# Walking through a nanobody interface on an acyl carrier protein

The target, an acyl carrier protein from Paenibacillus: MNQNNLSQDINIIRELISSLSEPSRSIDSITTELAIENDLGIDSLQFIRFILEAEERLNRNIFNVENIAEIVTVGDIFELIQK

The starting nanobody, numbered sequentially along its chain: QVQLVETGGGLVQPGGSLKLSCAASGSISSVLLTGWYRQAPGKQRELVATMFSNGVAFSEDSVKGRFTISRDNAKNTVYLQMNSLKPEDTAVYYCNAYEGYNGRQQYWGQGTQVTVSS

The two are predicted to dock like this:
Amino acid sequence: MNQNNLSQDINIIRELISSLSEPSRSIDSITTELAIENDLGIDSLQFIRFILEAEERLNRNIFNVENIAEIVTVGDIFELIQK
Amino acid sequence: QVQLVETGGGLVQPGGSLKLSCAASGSISSVLLTGWYRQAPGKQRELVATMFSNGVAFSEDSVKGRFTISRDNAKNTVYLQMNSLKPEDTAVYYCNAYEGYNGRQQYWGQGTQVTVSS
């Protein structure tokens, strides 16, 4: 994946996280160290919505049972899309 | 193709119980998610409960403790046990499966009506 495509994918992920956060956050405030649940308020069902929307919008299968269990932060998601 | 067929809906009094079944005509043994959505008149379809392929399940806060999702892999069937039903649970309930892994296909049933009314 070239750098421009990765940047687009990262921005799509930030956009989805921004829209699902409780309370809502601007896209620019979505940084890698933020915890999906504890910092961003995205509960398990909202995270399932995120998985479905992310794979559809990126047109990629990214998530599986093993790697989902290890996701804690936004940075963990970015690591998955880079491989 | 996978086809999903829901059964078990009906009319029930408040406080009653129903068990919904979703039988698959094709293989769904390794899809990423199977679950139940519902749609009340004039409202958007909403996720009620879902289960990963490894059996880990989640449910909406408003149904926690009342609804239980389960699966019988030998019968290729997903269930939703609904207890302590309330009028606000009235909706058409849809079975859903999401492939994941190597595909992004979603499969939907035609729905089964659940009506909670005295």

The target's site includes a hydrophobic stretch of helical residues (L45, I48, I51, L52, V65 and I68). Around it lie the charged D43, R49, E55 and E56, and loop residues such as N59, R60, N61, F63 and N64. The nanobody met this surface with all three CDR loops and part of its framework.

Every structure and outcome here is an in silico prediction, with nothing measured. Each mutant was built on the best design so far and compared with it. Swapped residues always belong to the binder.

## 1. L32→F, N54→H and R104→L

L32 in CDR1 rested on the target's N64, and N54 in CDR2 on its V65. R104 in CDR3 lay along the target's E55, N59 and R60, hydrogen bonding to N59 and N61.

The mutant was a far poorer predicted binder, with no reliable pose. Leucine cannot make arginine's side-chain hydrogen bonds, a plausible cost, though any of the swaps could have contributed.

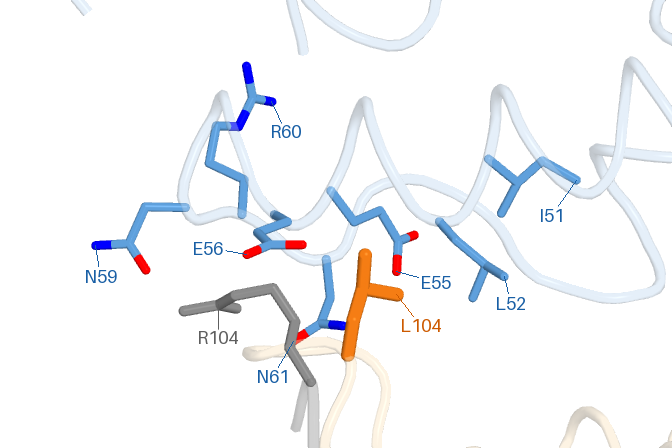
R104→L overlaid on the earlier pose near target E55, N59, R60 and N61, with the old side chain gray, the new one orange and target residues blue. Each close-up shows one of several predicted models, with close polar atoms joined by dashes; the text counts only contacts that most of the models share.

## 2. Q106→H

Q106 in CDR3 had no lasting contact with the target.

The modelled interface improved, and H106 was carried forward. The histidine only grazed the target's L52, too little to explain the gain.

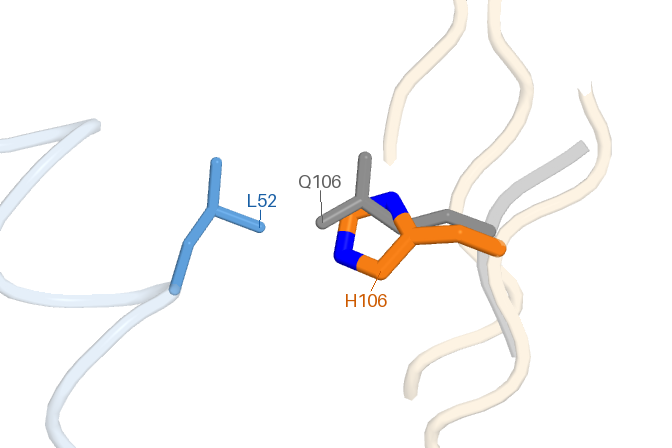
Q106→H beside target L52.

## 3. F58→D, Y101→E and N102→P

F58 in CDR2 packed against the target's S44 and I48. In CDR3, Y101 leaned on target N64, and N102 brushed N61.

This mutant underperformed badly in silico and could not be placed with confidence. Two aromatic contacts had been traded for negative charges facing an acidic protein, and proline may also have distorted CDR3.

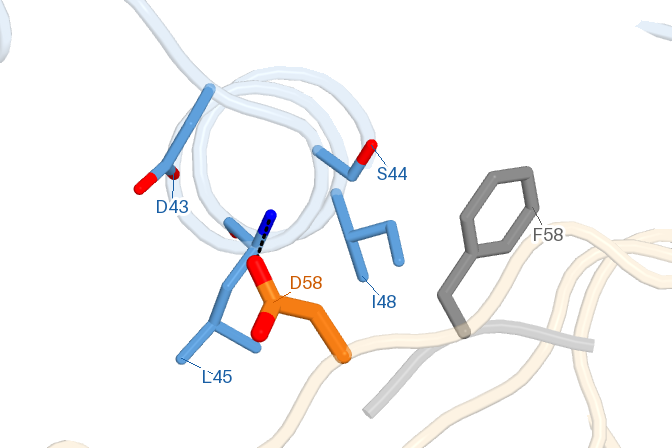
F58→D near target D43, S44, L45 and I48.

## 4. L32→F, F52→L and Q105→R

L32 touched the target's N64, while F52 in CDR2 covered its I48, V65 and I68. Q105 in CDR3 made no regular contact.

The result was a better predicted binder, and all three swaps were kept. F32 spread across target F63, N64, V65 and I68, the binder's new L52 held only V65, and R105 found no stable partner. The ring at 32 may have taken over hydrophobic surface vacated at 52, although no swap was tested alone.

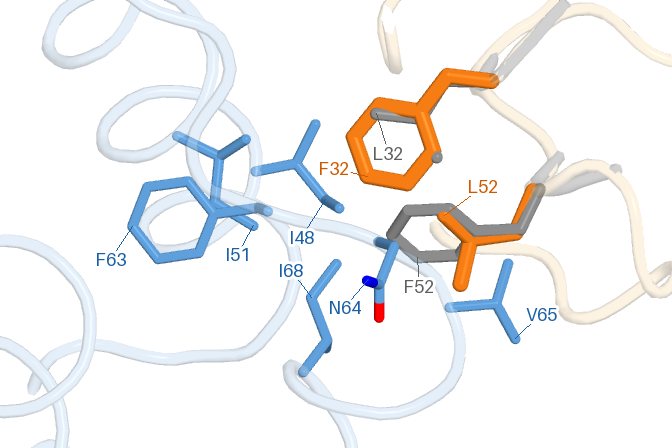
L32→F and F52→L among target I48, I51, F63, N64, V65 and I68.

## 5. R104→G

R104 ran along the target's E55, N59, R60 and N61, with hydrogen bonds to N59 and N61.

The modelled interface deteriorated. Glycine barely reached N61, and the binder also lost G103's backbone bond to that residue and T50's contact with target I48. New packing by F32 on target I51 and Y101 on target I62 did not compensate. This polar edge probably needs a long hydrogen-bond donor, and nothing had replaced the arginine.

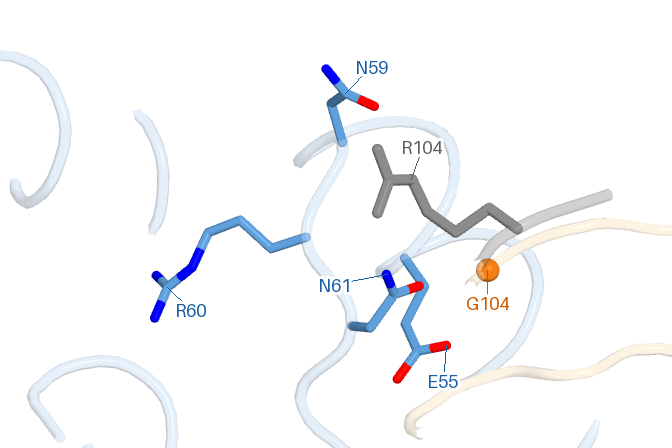
R104→G beside target E55, N59, R60 and N61.

## 6. F32→G, L33→Y and Y98→K

F32 covered the target's F63, N64, V65 and I68, and neighbouring L33 sat on its I48 and L52. Y98 in CDR3 packed on target L52 and hydrogen bonded to E55.

Predicted binding fell sharply, and no dependable pose emerged. Three hydrophobic contacts had changed together, so the blame cannot be divided, but glycine offers nothing in place of the ring at 32.

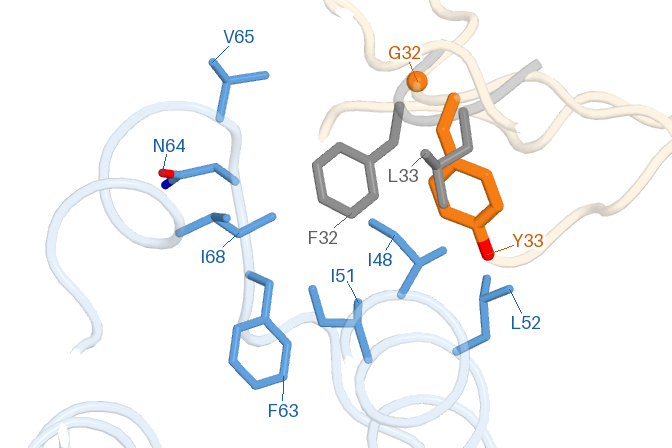
L33→Y and F32→G overlaid on the earlier pose, with target I48, L52, F63, N64, V65 and I68.

## 7. S53→R, F58→Y and Y98→L

S53 in CDR2 skimmed the target's V65, F58 lay on its S44 and I48, and Y98 bridged its L52 and E55.

The mutant was a much poorer predicted binder, without a trustworthy pose. Leucine lacks a hydroxyl to offer E55, while the other swaps brought polar groups toward hydrophobic surface. Either could have mattered.

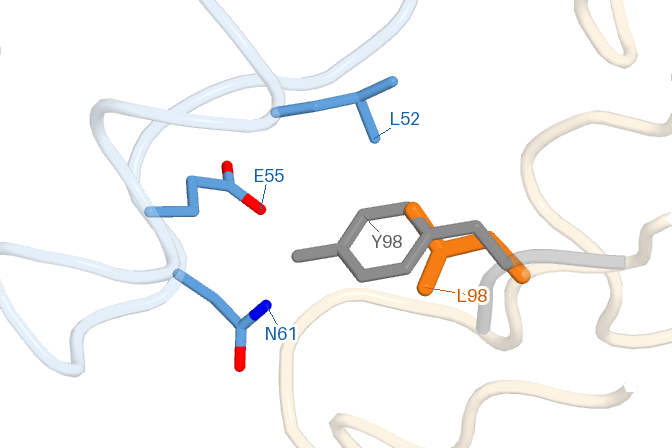
Y98→L overlaid on the earlier pose near target L52, E55 and N61.

## 8. N54→G, S59→R and G103→A

N54 rested on the target's V65, S59 in CDR2 grazed its L45, and the backbone of G103 in CDR3 hydrogen bonded to its N61.

The modelled interface deteriorated greatly. G54, R59 and A103 made only glancing contacts, though the binder's N102 picked up a backbone bond to target N61 and F32 reached I51. Lost packing at 54 or a less flexible CDR3 might be responsible, but the contacts hardly explain so large a drop.

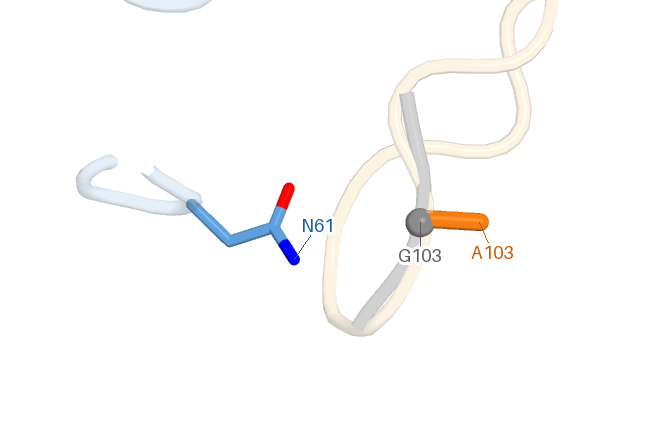
G103→A beside target N61.

## 9. L33→Y, S59→L and G103→T

L33 packed on the target's I48 and L52, S59 brushed its L45, and G103 made the backbone bond to N61.

In silico, this mutant underperformed by a wide margin and had no convincing pose. Tyrosine may be too bulky at 33, and branched threonine may not adopt glycine's backbone shape, but neither idea was tested separately.

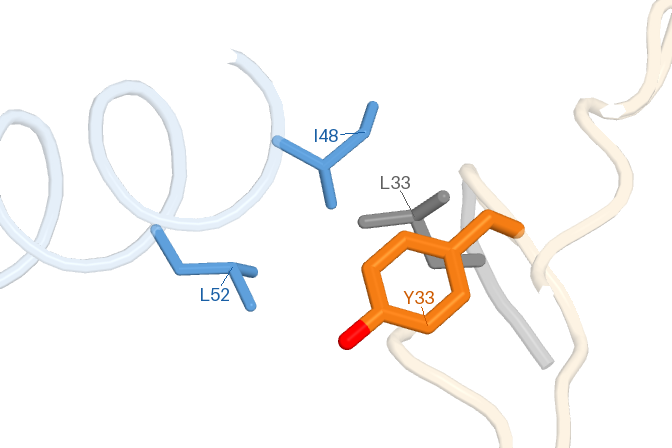
L33→Y against target I48 and L52.

## 10. F32→S, N54→R and F58→Y

F32 spanned the target's F63, N64, V65 and I68, N54 touched its V65, and F58 lay on its S44 and I48.

A far poorer predicted binder resulted, its placement uncertain. Every swap added polarity or charge next to hydrophobic target residues, which probably made that surface costlier to bury.

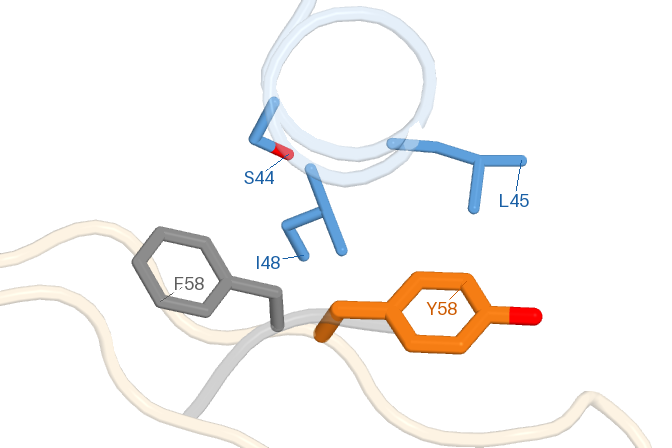
F58→Y near target S44, L45 and I48.

## 11. F58→L, E99→R and R104→E

F58 packed on the target's S44 and I48, and E99 in CDR3 had no consistent partner. R104 held the polar edge from target E55 to N61.

This mutant outperformed the best design so far in silico and replaced it. L58 kept the same contacts, while E104 disengaged. R99 packed on target E55 and N61, forming a salt bridge with E55 and a hydrogen bond to the F63 backbone. R105 now bonded to target N61 and the R60 backbone, and also paired with E55.

The binder lost Y101's packing on target N64 and G103's bond to N61. Even so, arginines at 99 and 105 seem to have taken over from R104, which would explain why its removal was tolerated here.

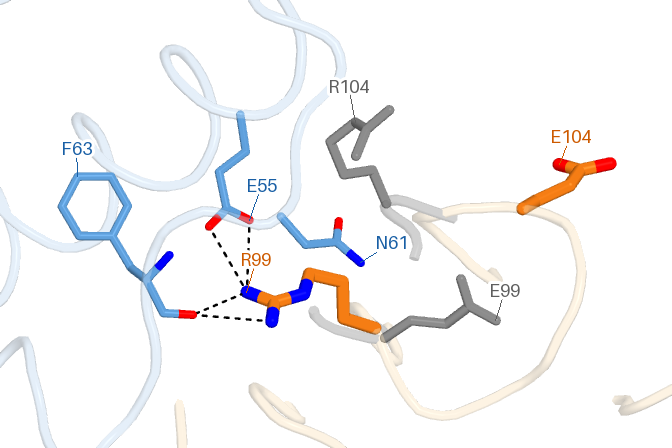
R104→E and E99→R near target E55, N61 and F63, with the old binder laid onto the new pose.

## 12. S53→D, L58→F and Y98→D

S53 grazed the target's V65, L58 sat on its S44 and I48, and Y98 contacted its L52 and E55.

The modelled interface deteriorated severely, leaving no credible pose. Phenylalanine had served at 58 before, so the aspartates are likelier causes. D98 in particular would replace a hydrogen bond to target E55 with charge repulsion.

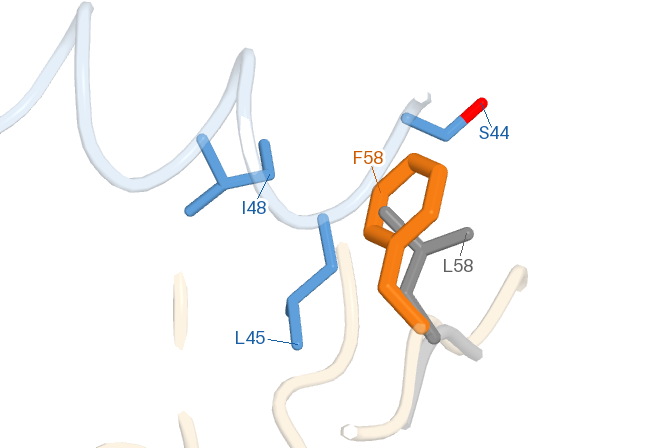
L58→F overlaid on the earlier pose near target S44, L45 and I48.

## 13. L58→M, S59→R and R99→L

L58 lay on the target's S44 and I48, and S59 skimmed its L45. R99 supplied a salt bridge to target E55 and a bond to the F63 backbone.

The mutant was a much poorer predicted binder. M58 kept its packing and added target L45, R59 still only grazed L45, and L99 made no lasting contact. The binder gained packing on target I51 and I68 and a backbone bond to N61, to no avail. Losing R99's polar contacts is the likeliest cause, although S59→R also appeared in mutant 8.

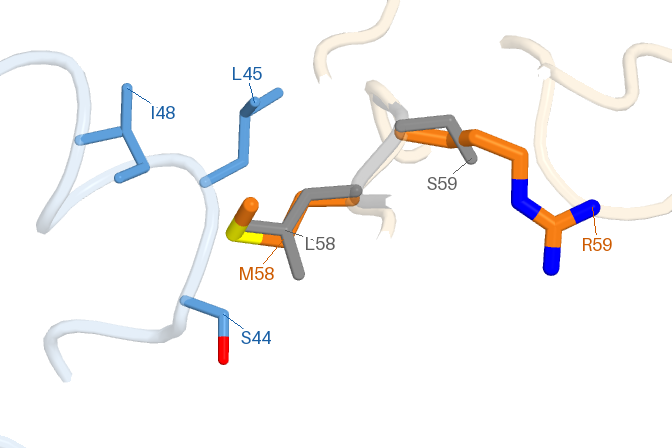
L58→M and S59→R beside target S44, L45 and I48.

## 14. T50→I, L58→F and R105→K

T50 in CDR2 touched the target's I48, and L58 its S44 and I48. R105 lay along target E55, N59 and R60, with a salt bridge to E55 and hydrogen bonds to N61 and the R60 backbone.

The mutant underperformed in silico. I50 and F58 preserved the hydrophobic contacts, F58 adding target L45, but K105 made only a hydrogen bond to the E55 backbone. Framework L47 also lost its backbone bond to target R49. Charge alone was perhaps insufficient, since lysine cannot engage as many partners as arginine's broad guanidinium group.

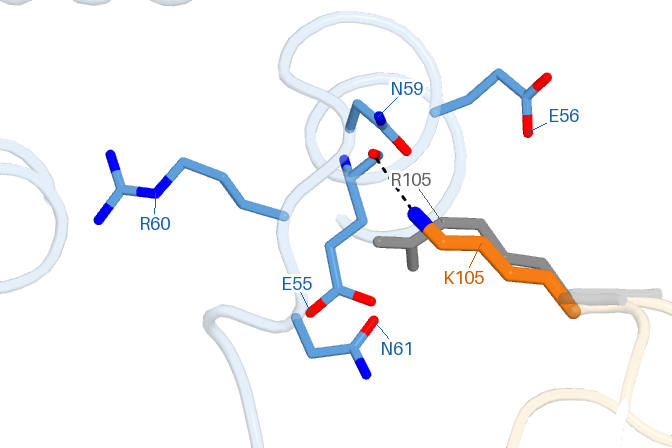
R105→K near target E55, E56, N59, R60 and N61.

## 15. L58→R

L58 packed against the target's S44 and I48.

This single swap made a far poorer predicted binder, with no settled pose. A long, charged side chain probably cannot be buried against I48, even with the target's acidic D43 nearby.

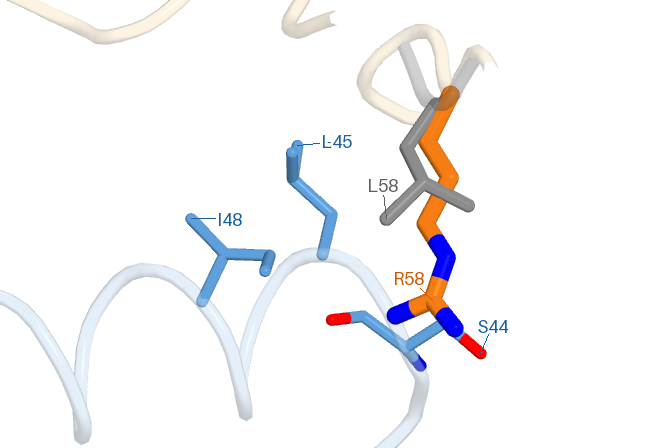
L58→R overlaid on the earlier pose near target S44, L45 and I48.

## 16. F32→V, L58→I and H106→V

F32 covered the target's F63, N64, V65 and I68, L58 met its S44 and I48, and H106 brushed its L52 and E56.

The modelled interface deteriorated drastically, and no pose was reliable. All the new residues were hydrophobic, so shape may have been the problem: valine has less reach than phenylalanine, and isoleucine branches closer to the backbone than leucine.

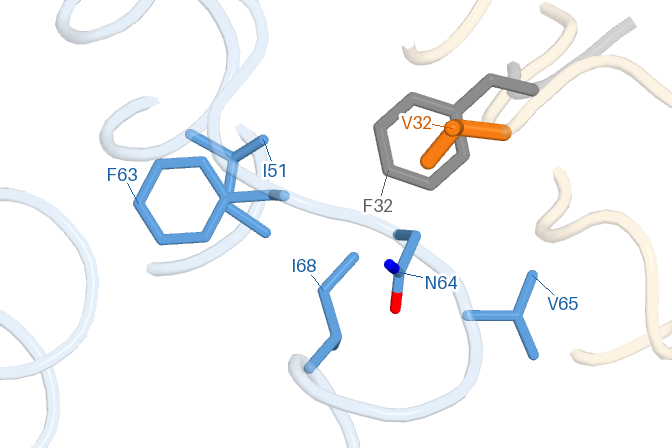
F32→V beside target I51, F63, N64, V65 and I68.

## 17. T50→Q

T50 sat against the target's I48.

The mutant underperformed heavily in silico and could not be docked confidently. Glutamine's long, polar side chain probably fits poorly in a hydrophobic spot that accommodated compact threonine and isoleucine.

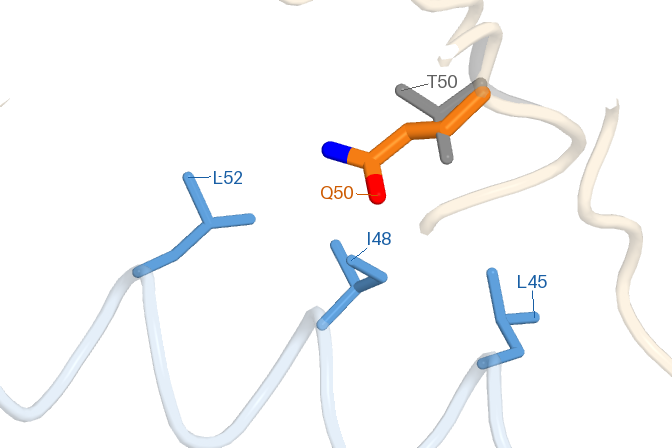
T50→Q overlaid on the earlier pose near target L45, I48 and L52.

## What the target wants

The best design overall was mutant 11, a far better predicted binder than the start, with a confidently modelled interface. It carried L32→F, F52→L, F58→L, E99→R, R104→E, Q105→R and Q106→H.

Its sequence: QVQLVETGGGLVQPGGSLKLSCAASGSISSVFLTGWYRQAPGKQRELVATMLSNGVALSEDSVKGRFTISRDNAKNTVYLQMNSLKPEDTAVYYCNAYRGYNGERHYWGQGTQVTVSS

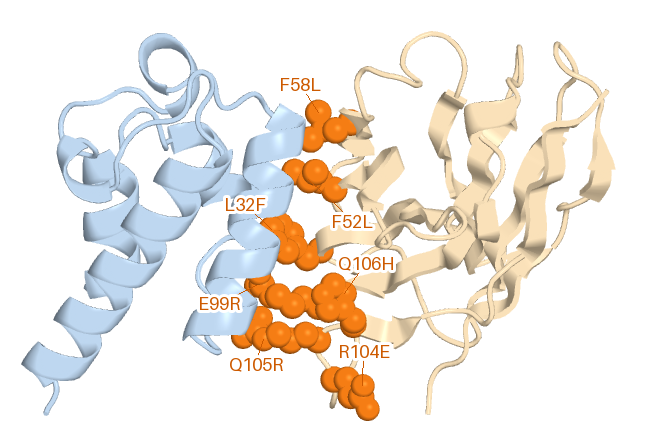
The final complex, with the target pale blue, the binder pale orange and side chains that differ from the start as orange spheres.

The predictions favor well-fitted, uncharged side chains over the target's hydrophobic stretch. On the binder, that means an aromatic ring at 32 and leucine at 52 near target V65. It also means leucine at 33, a compact residue at 50, and leucine or phenylalanine at 58 around target I48. Binder Y98 suits the boundary, packing on target L52 while hydrogen bonding to E55.

At the polar edge from target E55 to N61, the predictions favor arginine, supplied from 99 and 105 in the best design. Histidine was preferred to glutamine at 106, for unclear reasons. In the framework, L47 and E60 packed on target L45, and E60 paired with R49. Binder D61 remained near the like-charged target D43 and was never varied.

The clearest things to avoid, each shown by a single swap, are arginine at 58, glutamine at 50, and removing the edge's arginine without a replacement. Shrinking F32, enlarging L33, or replacing Y98 or G103 also accompanied large predicted losses, but only alongside other swaps, so those lessons are less certain.